The target is a copper chaperone from Actinomycetes, possibly one domain of the full protein. Its binding site spans a strand, an adjacent helix and a loop, and the binder is a 120-residue nanobody.

Target sequence: MQTTYIVSGMTCGNCAKHVTEELQEIDGVTGVQVDWESGRTLVESHDRIPFDAVIAAVAEAGGYTVVEA

Starting nanobody: QVQLQESGGGLVQAGGSLRLSCAASGSISKNYDAGWYRQAPGKQRELVAHSDSGGRTEYADSVKGRFTISRDNAKNTVYLQMNSLKPEDTAVYYCNASWEATPRIYASYWGQGTQVTVSS

All structures and outcomes here are computed predictions, not experimental measurements. Residues are numbered sequentially along each chain, without an antibody scheme.

Initially, binder R104, Y106 and S108 in CDR3 and framework W110 form backbone-to-backbone hydrogen bonds with target W36, V34, V32 and T30, respectively. Binder Y106 and S108 also contact the target helix carrying K17, T20 and Q24. Each round mutates the parent sequence, meaning the best design so far.

## Round 1: S108->I

S108->I is predicted to weaken binding. Serine hydrogen-bonds to target Q24, which an isoleucine side chain cannot do, but the mutant cannot be placed reliably, so the cause is uncertain. S108 stays.

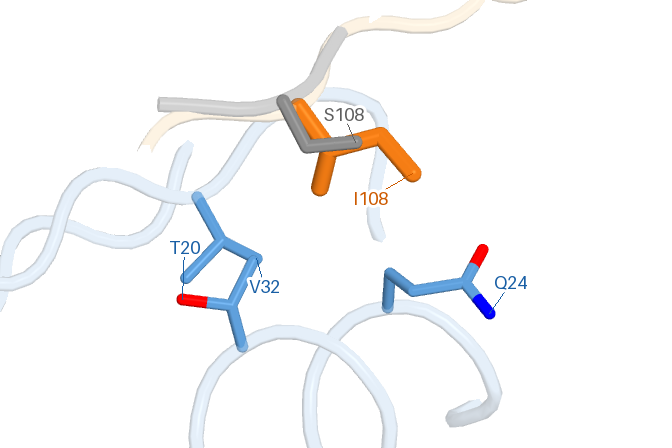
S108->I with target T20, Q24 and V32; close-ups show the old side chain in gray, the new in orange and target residues in blue. Dashes in these pictures mark polar contacts in a single prediction; some don't hold up in repeat predictions, and the text doesn't count them.

## Round 2: S108->D

When S108->D is introduced, the modelled complex is about as tight as before. Aspartate preserves the hydrogen bonds to target Q24 and V32 and adds contact with T20, while binder Q112 reaches target H46. Another short polar residue seems tolerated, but the parent sequence stands.

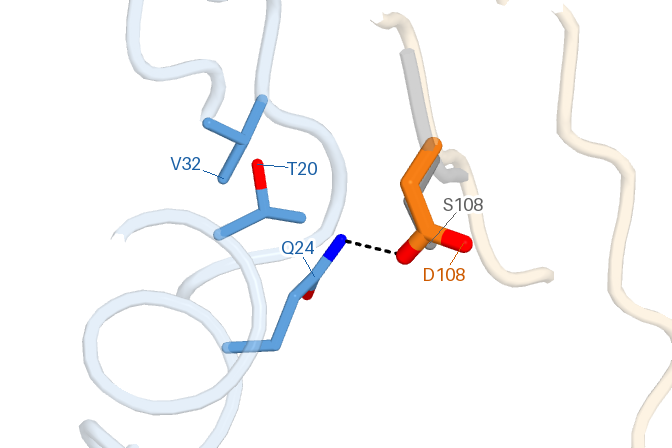
S108->D beside target T20, Q24 and V32.

## Round 3: P103->I

After P103->I in CDR3, the binder is predicted to hold the target more tightly than the parent sequence does. Both residues bond to target W36 through their backbone. Elsewhere, binder R104 gains a salt bridge to target E37, and binder Y106 and S108 gain packing against target A16 and Q24. Binder R104 loses its packing against target D35, and Q1 its hydrogen bond to target E44. Replacing proline may let the loop settle differently. I103 is carried forward.

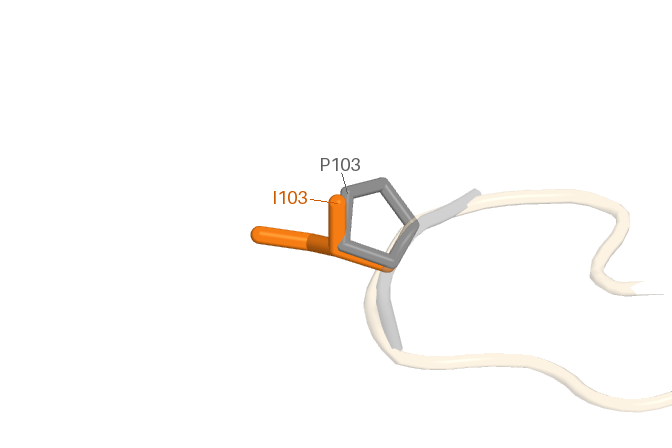
P103->I, with no target residue near enough to draw.

## Round 4: G54->Y + S108->F

Consider G54->Y + S108->F: relative to the parent sequence, predicted affinity is lowered. Position 54, in CDR2, makes no lasting target contact before or after. F108 trades serine's hydrogen bonds to target Q24 for packing across T20 and Q24. Neither mutation can be blamed individually, and the pair is dropped.

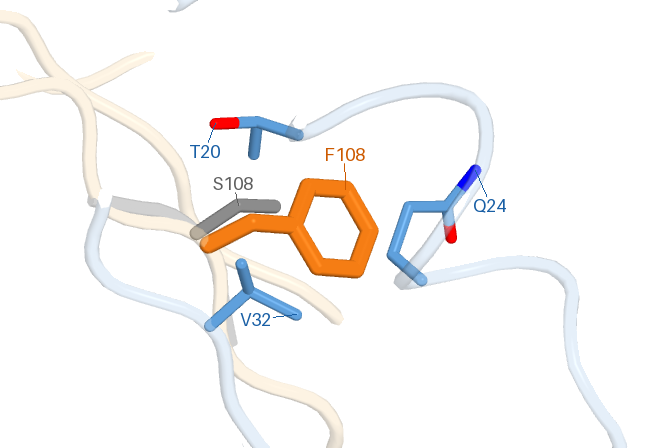
S108->F with target T20, Q24 and V32.

## Round 5: N96->H

The computed outcome of N96->H is a large loss of binding. At the base of CDR3, both residues only graze target Q24, so the contacts do not explain this. The bulkier ring might disturb the loop's footing. N96 stays.

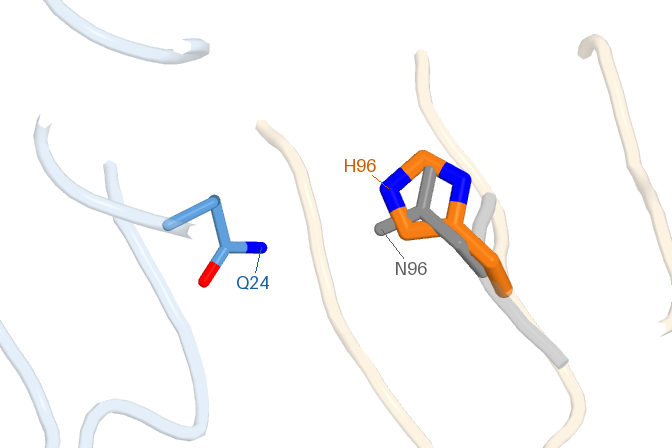
N96->H near target Q24.

## Round 6: Y106->F

Y106->F weakens predicted binding. Phenylalanine keeps the packing against target A16, K17 and T20 and the backbone bond to V34. The tyrosine hydroxyl therefore appears useful, although the contacts do not show why. Y106 is retained.

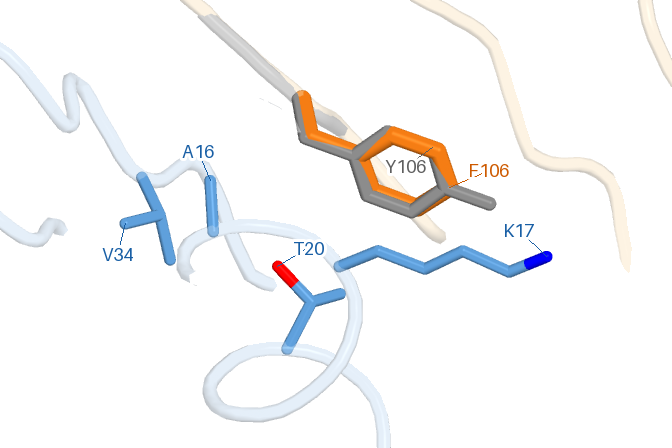
Y106->F with target A16, K17, T20 and V34.

## Round 7: I103->T

When I103->T is introduced, the modelled complex is weaker. Threonine loses the backbone hydrogen bond to target W36 and merely brushes that residue, while binder S108 loses its packing against target Q24. The loop may sit less snugly. I103 stays.

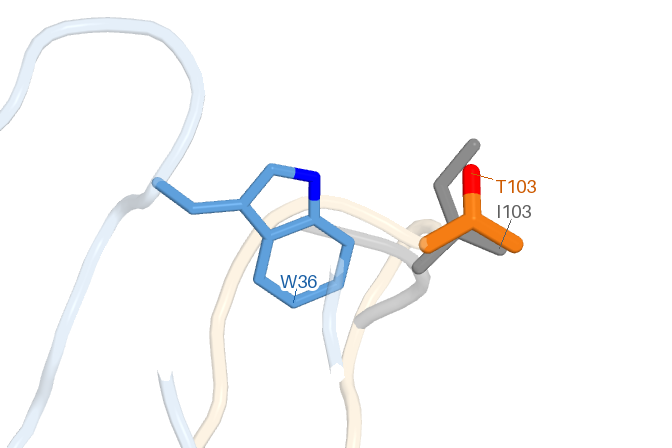
I103->T near target W36.

## Round 8: I103->E + S108->F

After I103->E + S108->F, the binder is expected to grip the target more tightly. E103 keeps the backbone bond to target W36, and F108 again exchanges hydrogen bonds to target Q24 for packing across T20 and Q24. Binder Q1 regains its bond to target E44, while Y109 loses packing against target Q33.

A flat ring plausibly suits this helix surface, but S108->F was also part of the losing pair in round 4, and this comparison credits neither mutation alone. Both enter the parent sequence.

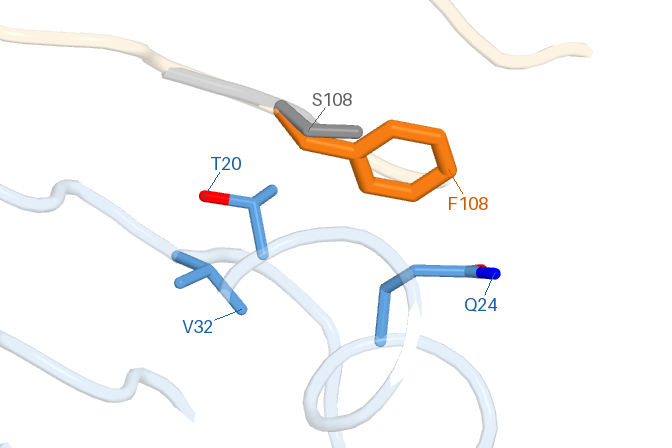
S108->F beside target T20, Q24 and V32.

## Round 9: Y106->D + F108->W

With Y106->D + F108->W, predicted affinity falls far below that of the parent sequence. Both original rings rest against the target helix; one gives way to a small acid and the other grows. No dependable bound structure emerges, so lost packing and crowding are only possibilities. Neither mutation is kept.

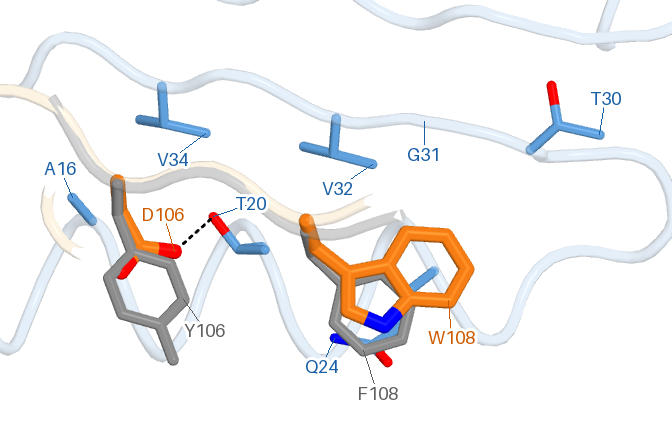
Y106->D + F108->W with target residues including A16, T20, Q24, V32 and V34.

## Round 10: A107->E

The predicted outcome of A107->E is improved binding. Alanine scarcely reaches target V32 and Q33, whereas glutamate lies against Q33. Binder I105 now also contacts target Q33, while binder Y109 loses its hydrogen bond to it. The longer side chain probably covers the strand better. E107 is carried forward.

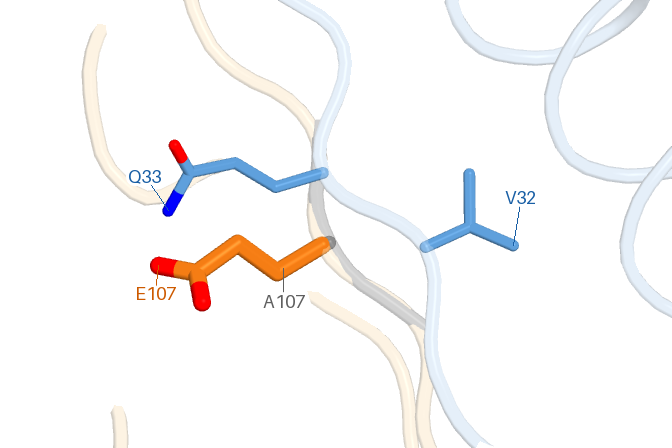
A107->E with target V32 and Q33.

## Round 11: R104->Y

R104->Y leaves predicted binding about as it is. Arginine's salt bridges to target D35 and E37 disappear, but tyrosine keeps the backbone pairing and rests against target W36 as well as E37. Aromatic packing may offset the lost charge pairing. R104 stays.

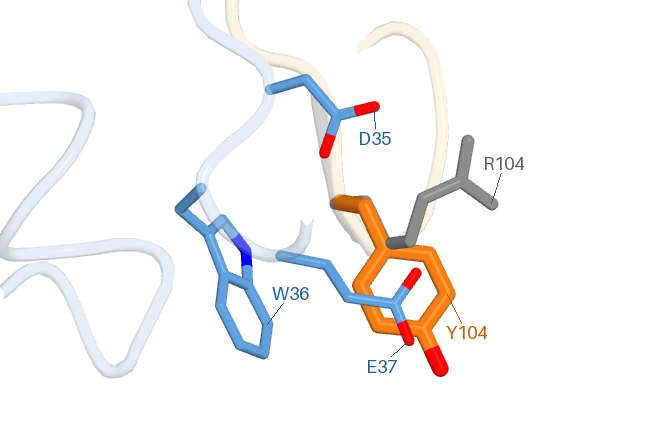
R104->Y with target D35, W36 and E37.

## Round 12: E103->L + E107->Y

When E103->L + E107->Y is introduced, the computed complex is weaker. L103 keeps the backbone bond to target W36, and Y107 still lies against target Q33. That glutamine loses contact with binder I105 and regains its bond to binder Y109. Either mutation could be responsible, and both glutamates stay.

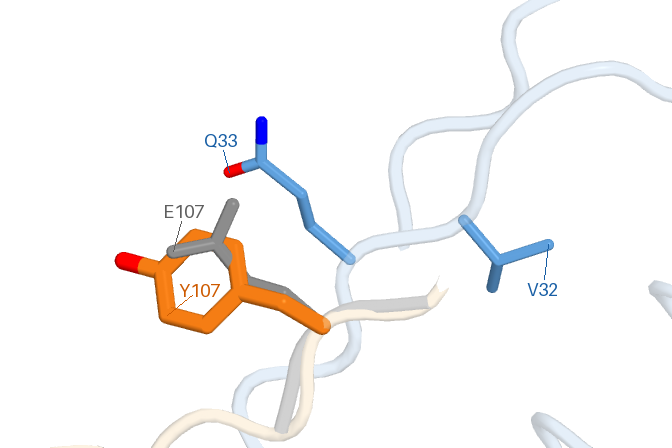
E107->Y with target V32 and Q33.

## Round 13: E103->Y

After E103->Y, the binder is predicted to hold on far more loosely. The backbone bond to target W36 persists, and the contacts of binder I105 and Y109 shift as in round 12. These modest changes do not explain so large a loss. E103 is retained.

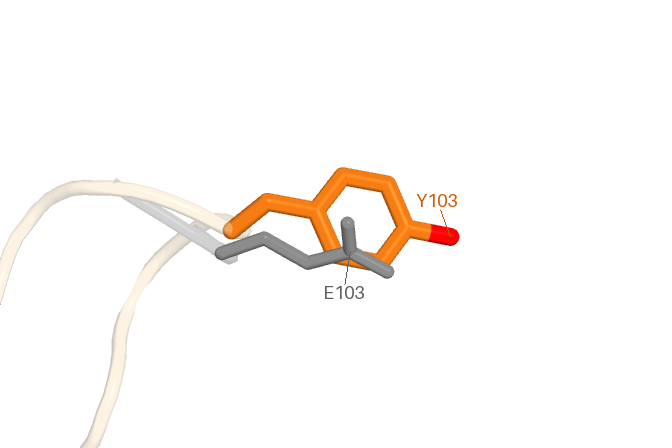
E103->Y, with no target residue close enough to show.

## Round 14: F108->E

Consider F108->E: predicted affinity is greatly lowered. Glutamate still touches target T20 and gains a backbone hydrogen bond to Q24, but no longer packs against it. Binder W110 loses its hydrogen bonds to target Q24, and binder E103 its bond to target W36. The ring may help seat its neighbours in this parent sequence. F108 stays.

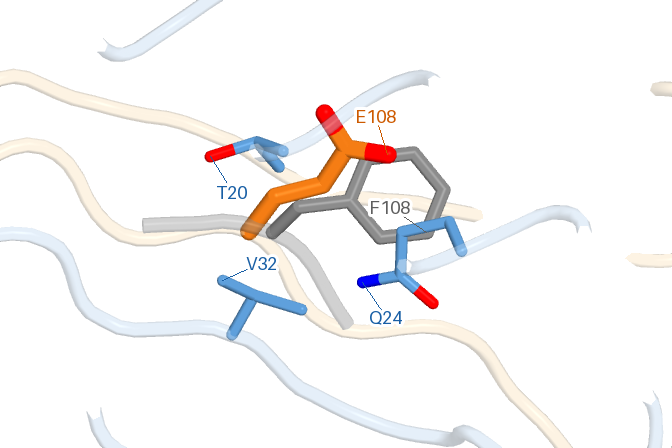
F108->E with target T20, Q24 and V32.

## Round 15: Y106->L + F108->Y

The modelled outcome of Y106->L + F108->Y is a large loss of binding. The pair removes the ring lying against target K17 and T20 and adds a hydroxyl to the one over T20 and Q24. The mutant's placement is too uncertain to reveal a cause, and both mutations are dropped.

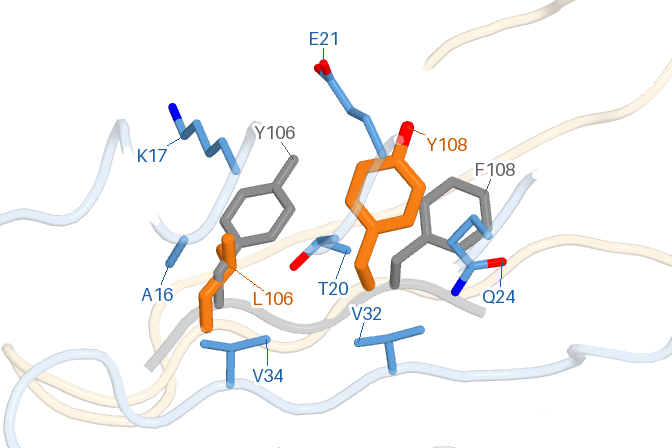
Y106->L + F108->Y with target residues including K17, T20, E21 and Q24.

## Round 16: Y109->F

Y109->F, at the end of CDR3, is expected to weaken binding. Either ring lies over target G31, where the absence of a side chain leaves room. The hydroxyl seems to matter, for reasons the contacts leave open. Y109 stays.

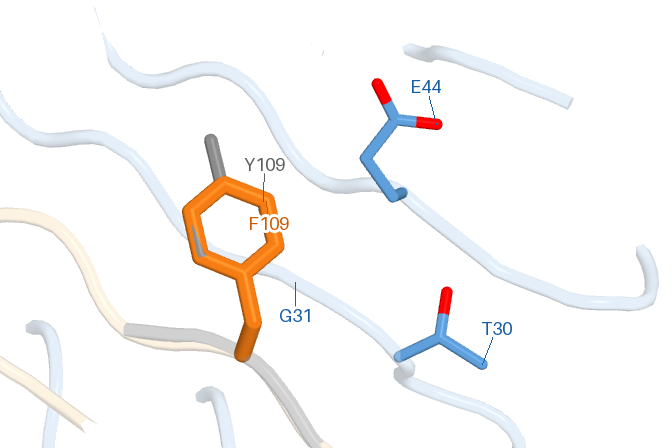
Y109->F with target T30, G31 and E44.

## Round 17: Y106->V

When Y106->V is introduced, the predicted complex is far weaker. Valine retains contact with target K17 and T20, adds A16 and keeps the backbone bond to V34, while binder I105 loses contact with target Q33. A small branched side chain may touch the same helix residues yet cover them less well than tyrosine. Y106 is retained.

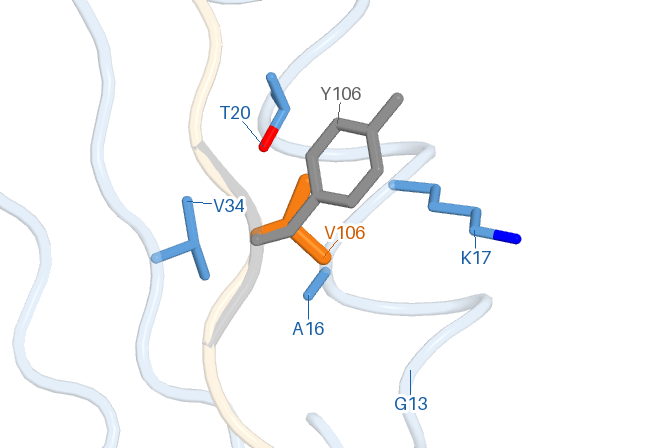
Y106->V with target G13, A16, K17, T20 and V34.

## Round 18: F108->R

After F108->R, the binder's modelled hold is far looser. Arginine keeps the packing against target T20 and Q24, adding a salt bridge to E21 and a backbone hydrogen bond to Q24, so the contacts do not account for the loss. Partly burying a flexible, charged side chain may cost more than these bonds return. F108 stays.

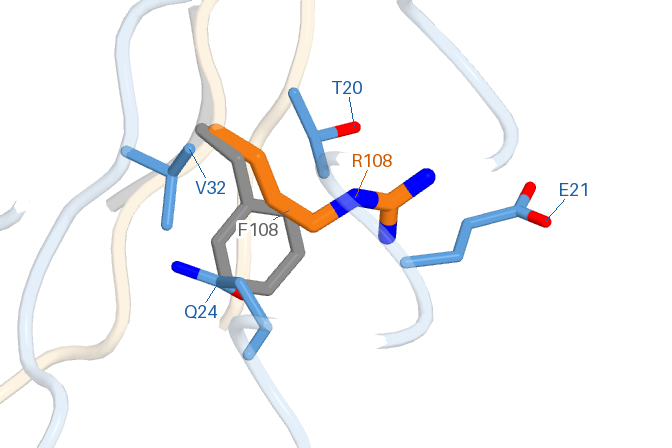
F108->R with target T20, E21, Q24 and V32.

## The resulting design

The best design, reached in round 10, carries P103->E + A107->E + S108->F and is predicted to bind far better than the starting nanobody.

Final sequence: QVQLQESGGGLVQAGGSLRLSCAASGSISKNYDAGWYRQAPGKQRELVAHSDSGGRTEYADSVKGRFTISRDNAKNTVYLQMNSLKPEDTAVYYCNASWEATERIYEFYWGQGTQVTVSS

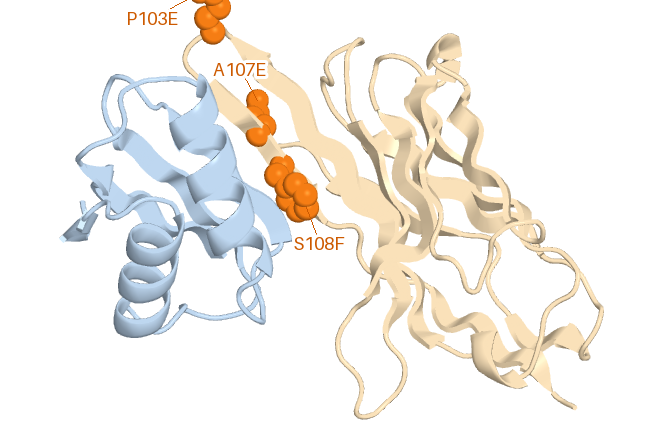
The whole final complex, with the target in pale blue, the binder in pale orange and side chains that differ from the start as orange spheres.

## What this target wants

The predictions favor an extended binder segment whose backbone pairs with target W36, V34, V32 and T30 through positions 104, 106, 108 and 110. Against the target helix, they favor tyrosine at 106 and, alongside E103, phenylalanine at 108. Along the strand, they favor glutamate at 107 against target Q33 and tyrosine at 109 over target G31. Position 104 accepts either arginine's salt bridges or tyrosine's packing. Binder I105 and W110 also contribute contacts but are untested.

The predictions argue against removing the hydroxyl at 106 or 109, shrinking 106, replacing F108 with a long charged residue, placing threonine or tyrosine at 103, or placing histidine at 96. An extra salt bridge or hydrogen bond does not by itself ensure better predicted binding.